# Changing a minibinder against tRNA-specific adenosine deaminase

The target is tRNA-specific adenosine deaminase from Alphaproteobacteria.

Target sequence: MTIEHEIFMALALAEARAAAAQGNTPVGSVIVRDGAVIGIGRNRVNSQCDPTAHAEVDAIRDACRKAGVSDLAGAVCYTTMEPCPMCCWAIEAAGCAGLVMGARHGDFSGSGVRDYKNYSVEAMIASTGASYTVVTGVEHETCRRERQAWLDANK

Starting binder sequence: MKEELKKAFEIIKRLVDTASLEALKEAFKVIKKRFGGEDKDIAKKIDSEFDELFKEAKKREKKQ

Structure prediction before any mutation:
């Protein structure tokens, strides 16, 4: 586990906490290229009334708008929670080179978080031929606790 | 170890102009957790670097 990954995940966690403060699921993401953050995002599903306003999509849109591009070649998406199938493909569609993630959907089985039976990021990459690499478990316990605390408070 | 800490400070220095104060605090917690228990001189260097960079970030956030 590199310190670079830990630092950038810490930035994604700050976005996750901001999402919770706004009444959204605490998921946060940052887009990094060449050692610099080029986009930030957080879950905005409730605050924007938009079921597609996930942290990863939000961060991709932020990076692309700021740079005036539709391709994030060489960028790495850092996100506090395993991307759902929509966001997993959004990362490929954006042309990202990699994904770094914290917690997984399976960390929350039986607690009201969607539990995909045959899905993981790795399974989707294998079945679709997506080209980006995956690093898992970065700041895993911190990311897991943030999500769990929100679930407990909103039951 | 010394090279990783140096890289961590380089990353934090790039973030001072753009990251929120809360994001910088979270990044510093990660650095301190990883390196701050190994040597008292290292722990003091981490605290000193954070204090300098955080003051700089507060000035720039205030101007926004």
């Amino acid at each position: 586990m590199t310190i670079e990954h830990e630092i950038f995940m810490a930035l994604a966690l700050a976005e996750a906490r901001a999402a919770a403060a706004q009444g959204n699921t605490p998921v946060g993401s940052v887009i990094v290229r060449d050692g610099a953050v080029i986009g930030i995002g957080r879950n905005r599903v409730n605050s924007q009334c938009d079921p597609t306003a996930h942290a990863e999509v939000d961060a991709i849109r932020d990076a692309c708008r700021k740079a005036g591009v539709s391709d994030l070649a060489g960028a790495v998406c850092y996100t506090t929670m395993e991307p759902c199938p929509m966001c997993c493909w959004a990362i490929e569609a954006a042309g990202c080179a990699g994904l770094v993630m914290g917690a997984r959907h399976g960390d929350f089985s039986g607690s009201g978080v969607r539990d995909y039976k045959n899905y993981s990021v790795e399974a989707m990459i294998a079945s679709t031929g997506a080209s980006y690499t995956v690093v898992t478990g970065v700041e895993h316990e911190t990311c897991r606790r943030e999500r769990q605390a929100w679930l407990d408070a909103n039951k | 170890m010394k090279e990783e800490l140096k890289k961590a400070f380089e990353i934090i220095k790039r973030l001072v102009d753009t990251a929120s104060l809360e994001a910088l605090k979270e990044a510093f917690k990660v650095i301190k957790k990883r390196f701050g228990g190994e040597d008292k001189d290292i722990a003091k260097k981490i605290d000193s670097e954070f204090d300098e960079l955080f003051k700089e970030a507060k000035k720039r956030e205030k101007k926004q």

Every structure and every effect on binding described here is predicted by computation rather than measured.

## The binder's first and second helices

Binder Leu15, in the first helix, rests against target Leu11. What does L15V do?

Prediction: The change is predicted to strengthen binding, and this variant becomes the parent sequence on which further changes are made. Val15 still meets target Leu11, and binder Arg14 now lies against target Gly35. A shorter hydrophobic side chain may let this end of the helix settle closer.

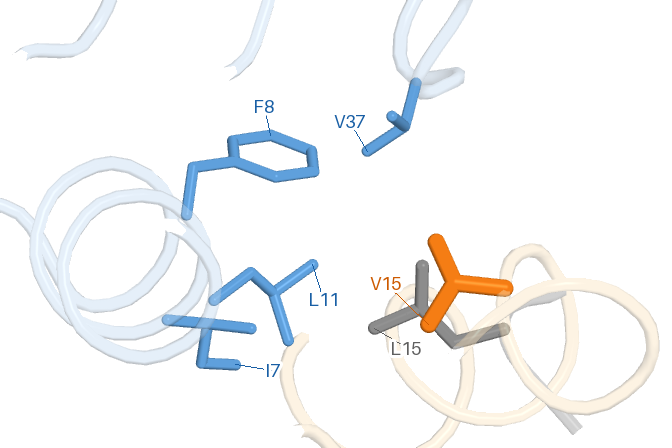
L15V near target Ile7, Phe8, Leu11 and Val37, with the old side chain gray, the new one orange and target residues blue. Each close-up shows one of several predicted models, with close polar atoms joined by dashes; the text goes by what most predictions agree on, which may be fewer bonds.

Binder Ala8, in the first helix, grazes target Ile3 and Ile7, while Ala23, in the second, just reaches target Leu11 and Ala14. How does A8F+A23D fare?

Prediction: The modelled interaction gets much weaker, and the parent sequence stays. The binder can no longer be placed reliably on the target. Phenylalanine may crowd a tight space, or aspartate may put a charge against a nonpolar patch, but this variant cannot separate the two.

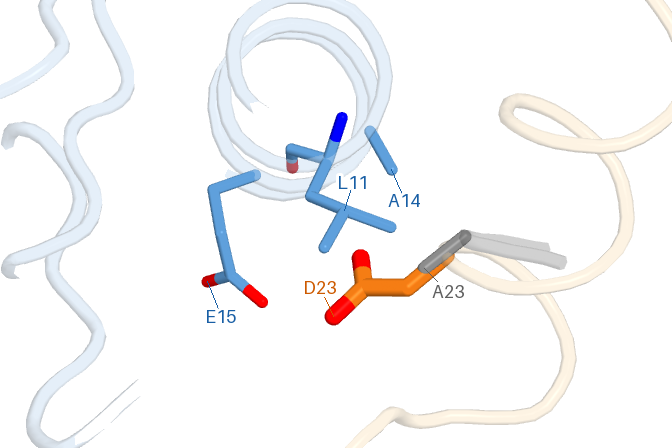
A23D with target Leu11, Ala14 and Glu15.

In the second helix, binder Glu26 lies against target Ala10 and Arg17 and forms a salt bridge with the arginine. What follows from E26D?

Prediction: There is a predicted loss, so Glu26 is kept. Asp26 retains the salt bridge but gives up the close fit against both target residues, while binder Ile12 picks up target Ile7. Since the charge is unchanged, glutamate's extra methylene probably matters for reach and packing.

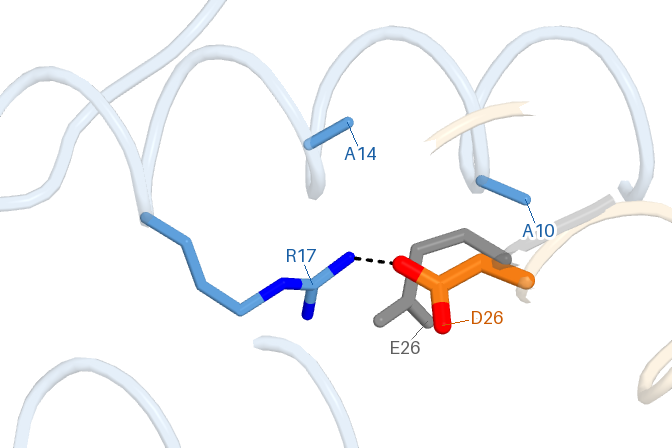
E26D with target Ala10, Ala14 and Arg17.

Binder Ala23 makes only glancing contact with target Leu11 and Ala14. What happens with A23M?

Prediction: The modelled interaction gets stronger, and Met23 enters the parent sequence. It lies across target Leu11, Ala14, Glu15 and Ile40, and binder Val30 gains contact with target Ala10. The long, flexible, nonpolar side chain probably fills space that alanine leaves empty. That appears to outweigh losing the salt bridge from binder Lys7 to target Glu4 and the contact of binder Val15 with target Leu11.

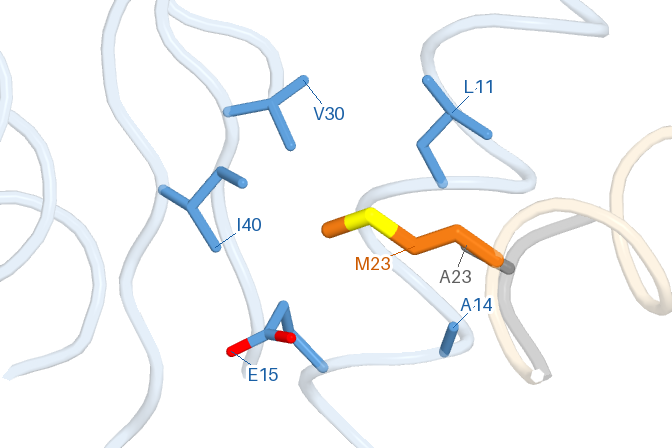
A23M with target Leu11, Ala14, Glu15, Val30 and Ile40.

## Around the target's amino terminus

Binder Arg34, late in the second helix, hydrogen-bonds to the backbone of target Met1, leans on target Ile3 and Glu6, and pairs with the charge of that glutamate. What is the effect of R34P?

Prediction: Proline is predicted to weaken binding and is not carried forward. Pro34 has no lasting contact with the target, and binder Phe35 loses target Ile3. New contacts from binder Lys7 to target Ile3 and from binder Lys33 to target Glu139 do not compensate. Besides removing arginine's interactions, proline lacks a backbone amide hydrogen and may distort the helix.

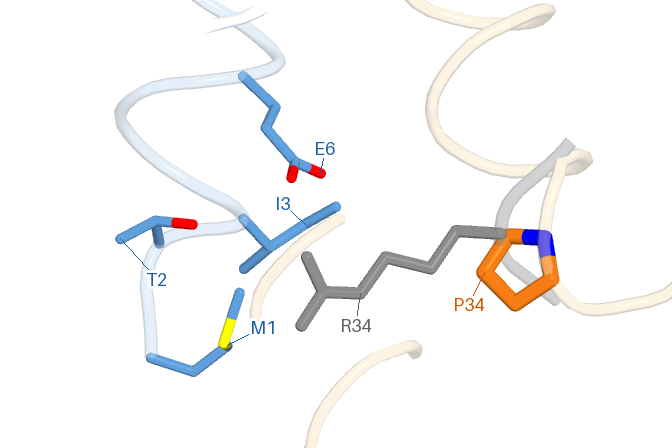
R34P with target Met1, Thr2, Ile3 and Glu6.

Neither Lys33 in the binder's second helix nor Leu53 in its third touches the target consistently. How does K33R+L53F compare with the parent sequence?

Prediction: The pair brings a predicted gain, and both changes are kept. Arg33 forms a salt bridge with target Glu139, Phe53 stays off the interface, and binder Val30 loses target Ala10. The new charge pair is a plausible cause, though Phe53 could contribute through the binder's own fold.

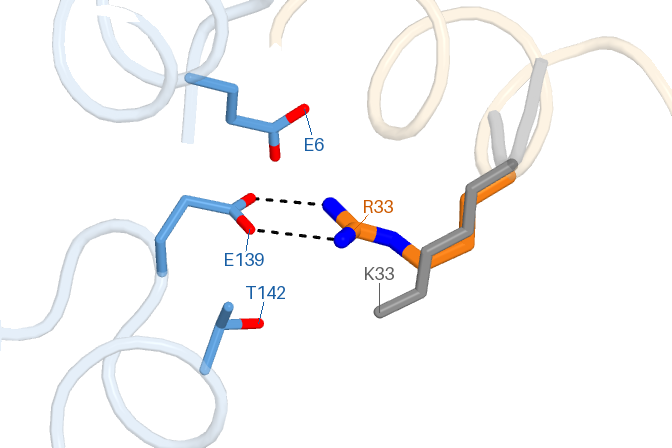
K33R with target Glu6, Glu139 and Thr142.

## The first helix and the loop after it

Binder Ile11, in the first helix, sits against target Glu4, Ile7 and Phe8. What does I11T do?

Prediction: Predicted binding is about the same, and the parent sequence keeps Ile11. Thr11 holds on to target Ile7 and Phe8 but not Glu4. Threonine branches at the same carbon as isoleucine, and its methyl group may preserve enough of the nonpolar contact.

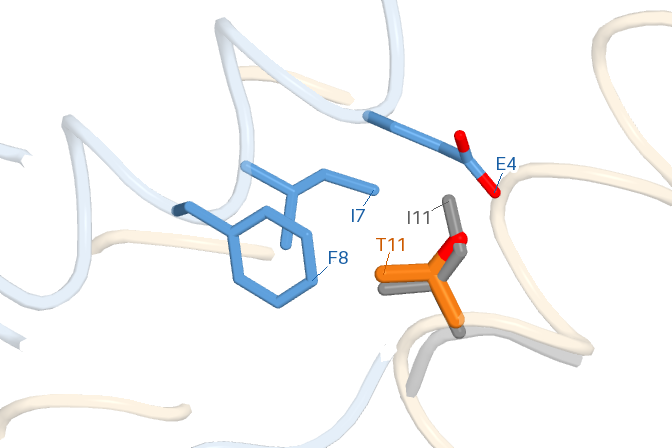
I11T with target Glu4, Ile7 and Phe8.

Binder Ile12, in the first helix, brushes target Ile7. The binder's Ala19, in the following loop, and Glu61, in the third helix, have no regular partner on the target. What comes of I12V+A19I+E61L?

Prediction: Together they are predicted to strengthen binding, and all three join the parent sequence. Ile19 reaches target Leu11, while Val12 and Leu61 make no persistent target contact. Binder Val15 now meets target Val37 and binder Val30 regains target Ala10, although binder Arg14 loses its hydrogen bond to the backbone of target Gly35. Better hydrophobic coverage around target Leu11 is a likely reason, but no change is tested alone.

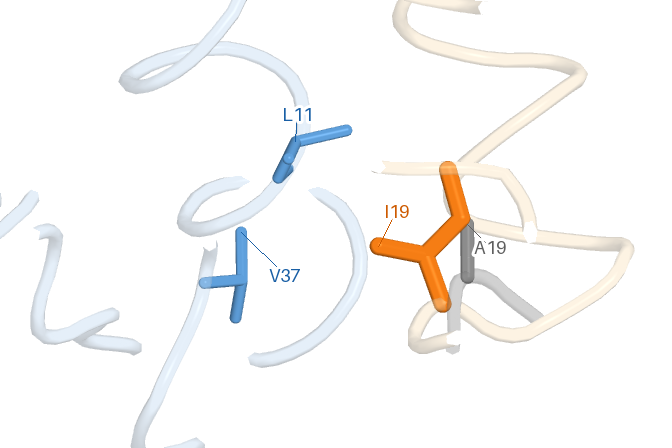
A19I with target Leu11 and Val37.

In this new parent sequence, binder Ile11 still contacts target Glu4, Ile7 and Phe8. How does I11T behave here?

Prediction: The modelled interaction is essentially unchanged, so Ile11 stays. This time Thr11 keeps all of those partners, and binder Val15 adds target Ala36. The site seems to accept a smaller, partly polar side chain without benefiting from it.

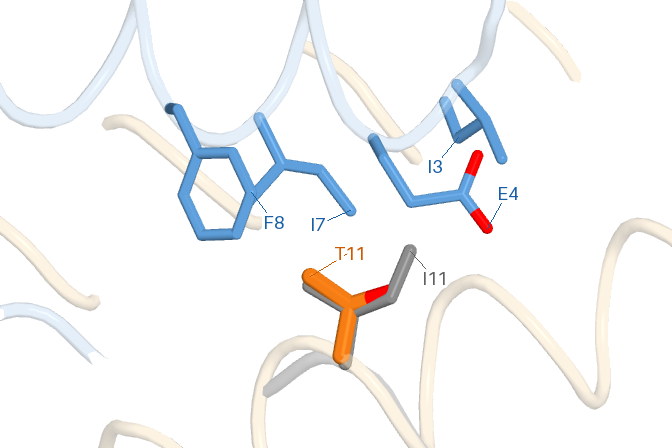
I11T with target Ile3, Glu4, Ile7 and Phe8.

Binder Asp39, in the loop after the second helix, does not engage the target. What if it changes along with Ile11 and its contacts to target Glu4, Ile7 and Phe8, in I11T+D39S?

Prediction: There is no clear predicted gain or loss, and neither change is kept. Thr11 has isoleucine's partners, and Ser39 has none on the target. Binder Lys7 gains target Ile3 and Glu4, and binder Val12 gains target Ile7, while binder Arg34 loses its hydrogen bond to target Met1. These shifts may roughly cancel.

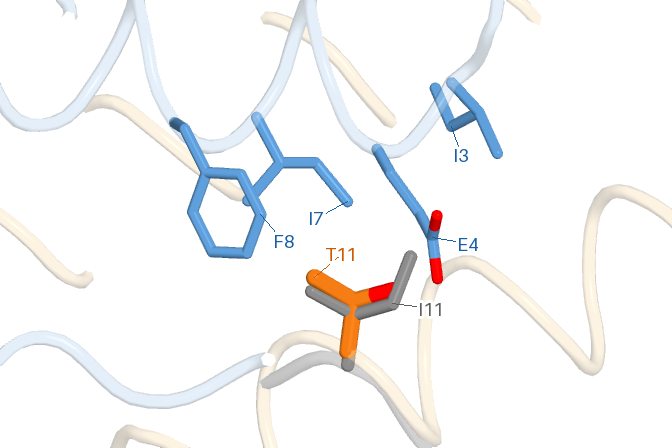
The I11T change of I11T+D39S, with target Ile3, Glu4, Ile7 and Phe8.

Binder Ala8 lightly touches target Ile3 and Ile7. What is the result of A8K?

Prediction: The predicted loss is large, and Ala8 remains. Lys8 forms salt bridges with target Glu4 and Glu6 and presses against target Ile7, while binder Arg34 loses its hydrogen bond to target Met1. The contacts alone do not explain so large a drop. A long, charged side chain may be costly to fit between the helices, and a need for something small would also agree with the earlier variant containing A8F.

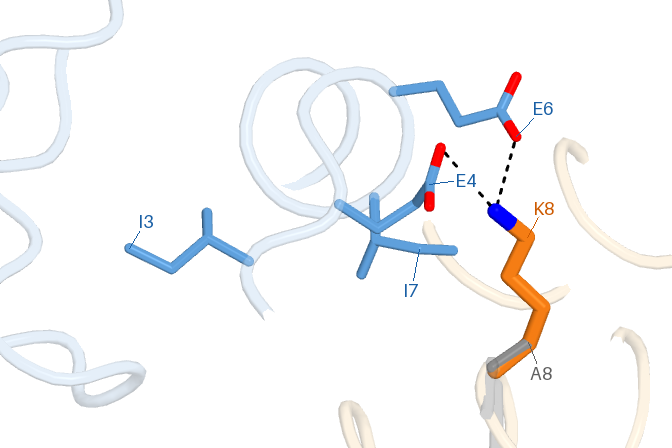
A8K with target Ile3, Glu4, Glu6 and Ile7.

Binder Thr18, in the loop after the first helix, skims target Val37 and Ile40. How does T18V fare?

Prediction: Modelled binding holds about level, and Thr18 is retained. Val18 makes firmer contact with target Val37, but binder Val30 loses target Ala10. Swapping a hydroxyl for a methyl may simply trade one small nonpolar contact for another.

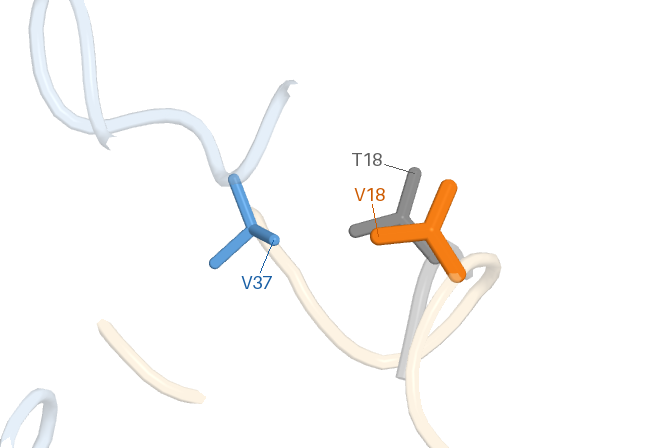
T18V with target Val37.

The binder's Asp17, in the same loop, and Lys59, in the third helix, lack stable target contacts, whereas its Ile11 meets target Glu4, Ile7 and Phe8. What does I11T+D17G+K59E do?

Prediction: The variant is predicted to bind about as well as the parent sequence, which stays in place. Thr11 keeps the same neighbors, Gly17 and Glu59 gain no target partners, and binder Lys7 comes against target Glu4. This fits a tolerated threonine accompanied by two changes outside the contact surface.

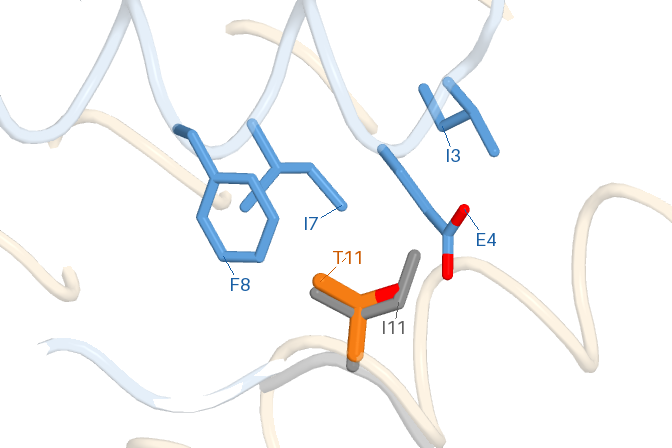
The I11T change of I11T+D17G+K59E, with target Ile3, Glu4, Ile7 and Phe8.

## Across the helices and their outer faces

Target Ile7 is contacted both by binder Ile31, in the second helix, and by binder Ile11, which also meets target Glu4 and Phe8. What happens with I11K+I31F?

Prediction: The modelled interaction gets weaker, and both isoleucines stay. Lys11 forms a salt bridge with target Glu4 and still touches target Ile7, but loses target Phe8. Phe31 remains on target Ile7, joined by binder Val12. Binder Val30 loses target Ala10, and binder Arg34 its hydrogen bond to target Met1. Uncovering target Phe8 or wedging in a bulky ring could each be responsible.

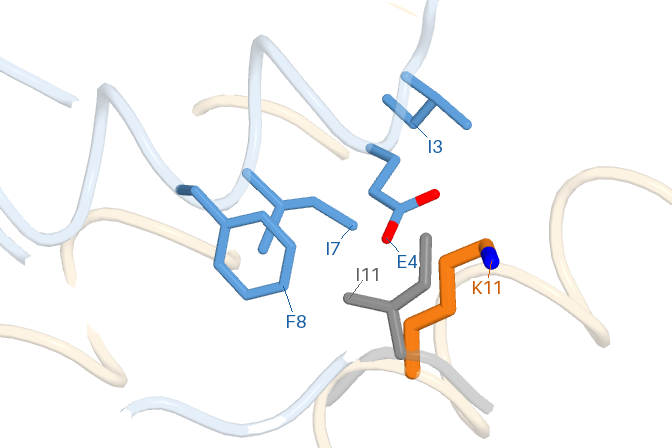
I11K with target Ile3, Glu4, Ile7 and Phe8.

Binder Arg14, in the first helix, lies against Gly35 in a target loop. What follows from R14K?

Prediction: Predicted binding hardly moves, so Arg14 is kept. Lys14 preserves the contact and adds a hydrogen bond to the backbone of target Asp34. Either long, basic side chain seems to serve, perhaps because the added bond only replaces one with water.

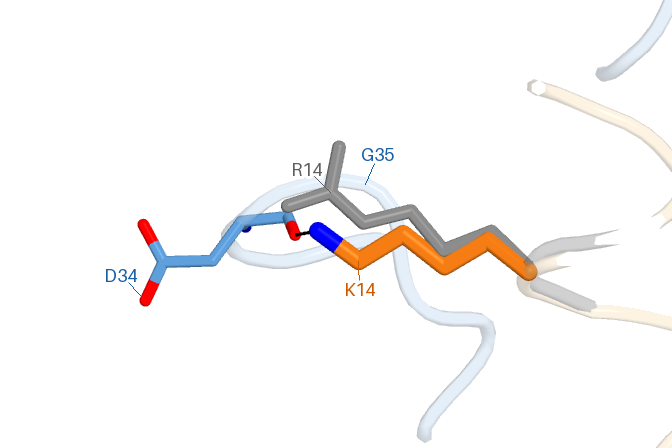
R14K with target Asp34 and Gly35.

Binder Lys25 belongs to the second helix but has no sustained contact with the target. What does the charge reversal K25E do?

Prediction: The modelled interaction stays much as it is, and the change is not adopted. Glu25 finds no target partner either, which probably explains why the sign of the charge matters little.

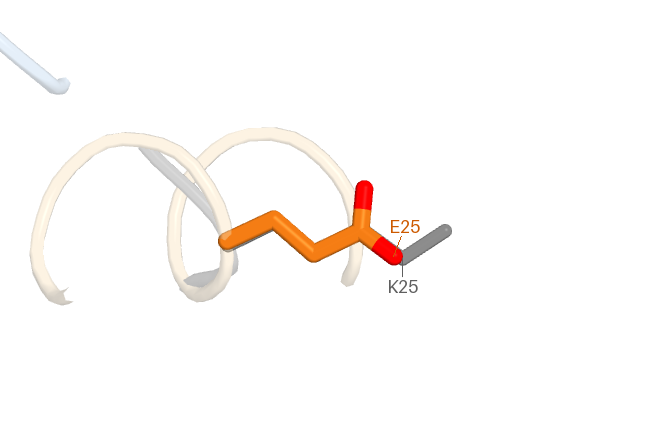
K25E, with no target residue near enough to be drawn.

Binder Val15 touches target Val37, binder Ile19 touches target Leu11, and binder Glu26 lies on target Ala10 and Ala14 while pairing with target Arg17. How does V15F+I19Y+E26S fare?

Prediction: The combination is predicted to weaken binding, and the parent sequence stands. Phe15 still meets target Val37, but Tyr19 loses hold of the target and binder Arg14 leaves target Gly35. Ser26 touches target Ala10 and hydrogen-bonds to its backbone and to target Arg17, with no salt bridge. The lost charge pair, the lost contact with target Leu11 and extra bulk at position 15 may all contribute.

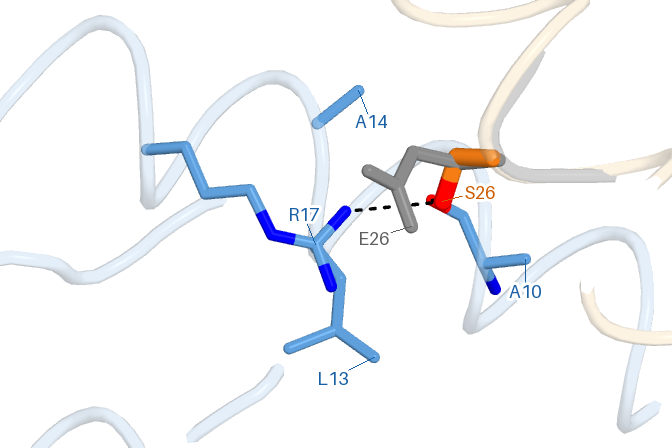
E26S with target Ala10, Leu13, Ala14 and Arg17.

Binder Lys44, in the third helix, makes no regular contact with the target. What is the effect of K44R?

Prediction: The change is predicted to be about neutral, and Lys44 stays. Arg44 also remains off the interface, so exchanging one positive side chain for another probably alters little.

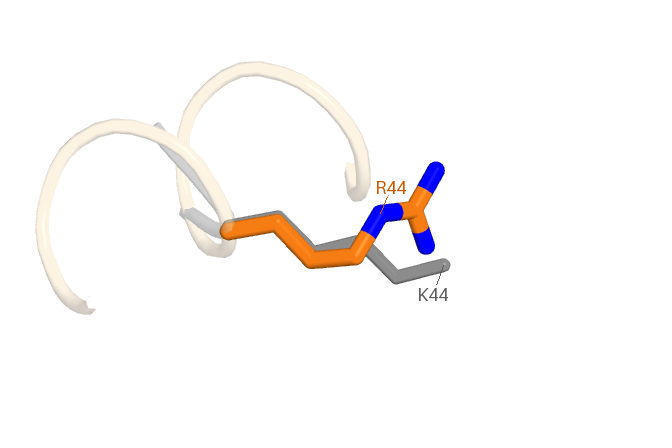
K44R, with no target residue close enough to show.

## The whole interface

The best design overall carries I12V+L15V+A19I+A23M+K33R+L53F+E61L. It is predicted to bind much more strongly than the starting binder, and its interface is modelled with confidence.

Final binder sequence: MKEELKKAFEIVKRVVDTISLEMLKEAFKVIKRRFGGEDKDIAKKIDSEFDEFFKEAKKRLKKQ

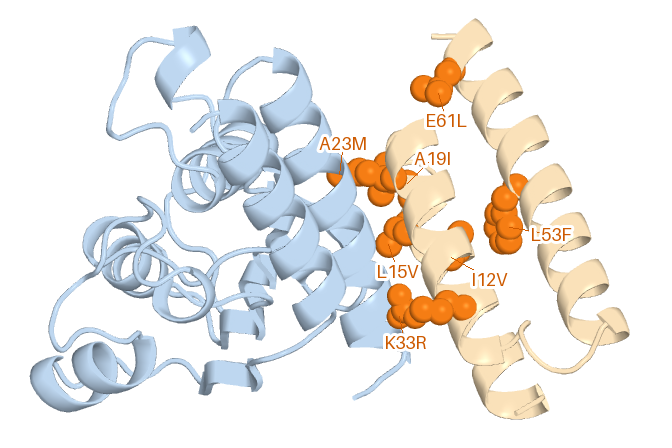
The whole final complex, with the target pale blue, the binder pale orange and side chains that differ from the start as orange spheres.

The predictions favor a binder that covers the nonpolar face of the target's first helix. Binder Phe35 meets target Ile3, binder Ile11 and Ile31 share target Ile7, and binder Val30 lies on target Glu6 and Ala10. The clearest single-change gains come from a long, flexible methionine at binder position 23, spanning target Leu11 and Ile40, and a compact valine at 15. Isoleucine at 19 adds cover for target Leu11, though its support comes from a combined variant. Position 11 accepts isoleucine or threonine, both of which reach target Phe8.

Around this face, the predictions favor long charged side chains: binder Glu26 for target Arg17, binder Arg34 for target Glu6 and, less certainly, binder Arg33 for target Glu139. Either arginine or lysine serves at 14.

They also favor keeping alanine at binder position 8, and avoiding lysine there, aspartate at 26 and proline at 34. Phenylalanine at 8, lysine at 11, aspartate at 23, serine at 26 and aromatic rings at 15, 19 or 31 are suspect, although each appears only alongside other changes. An added salt bridge does not by itself bring a predicted gain against this target; the side chain that makes it apparently has to fit its site as well.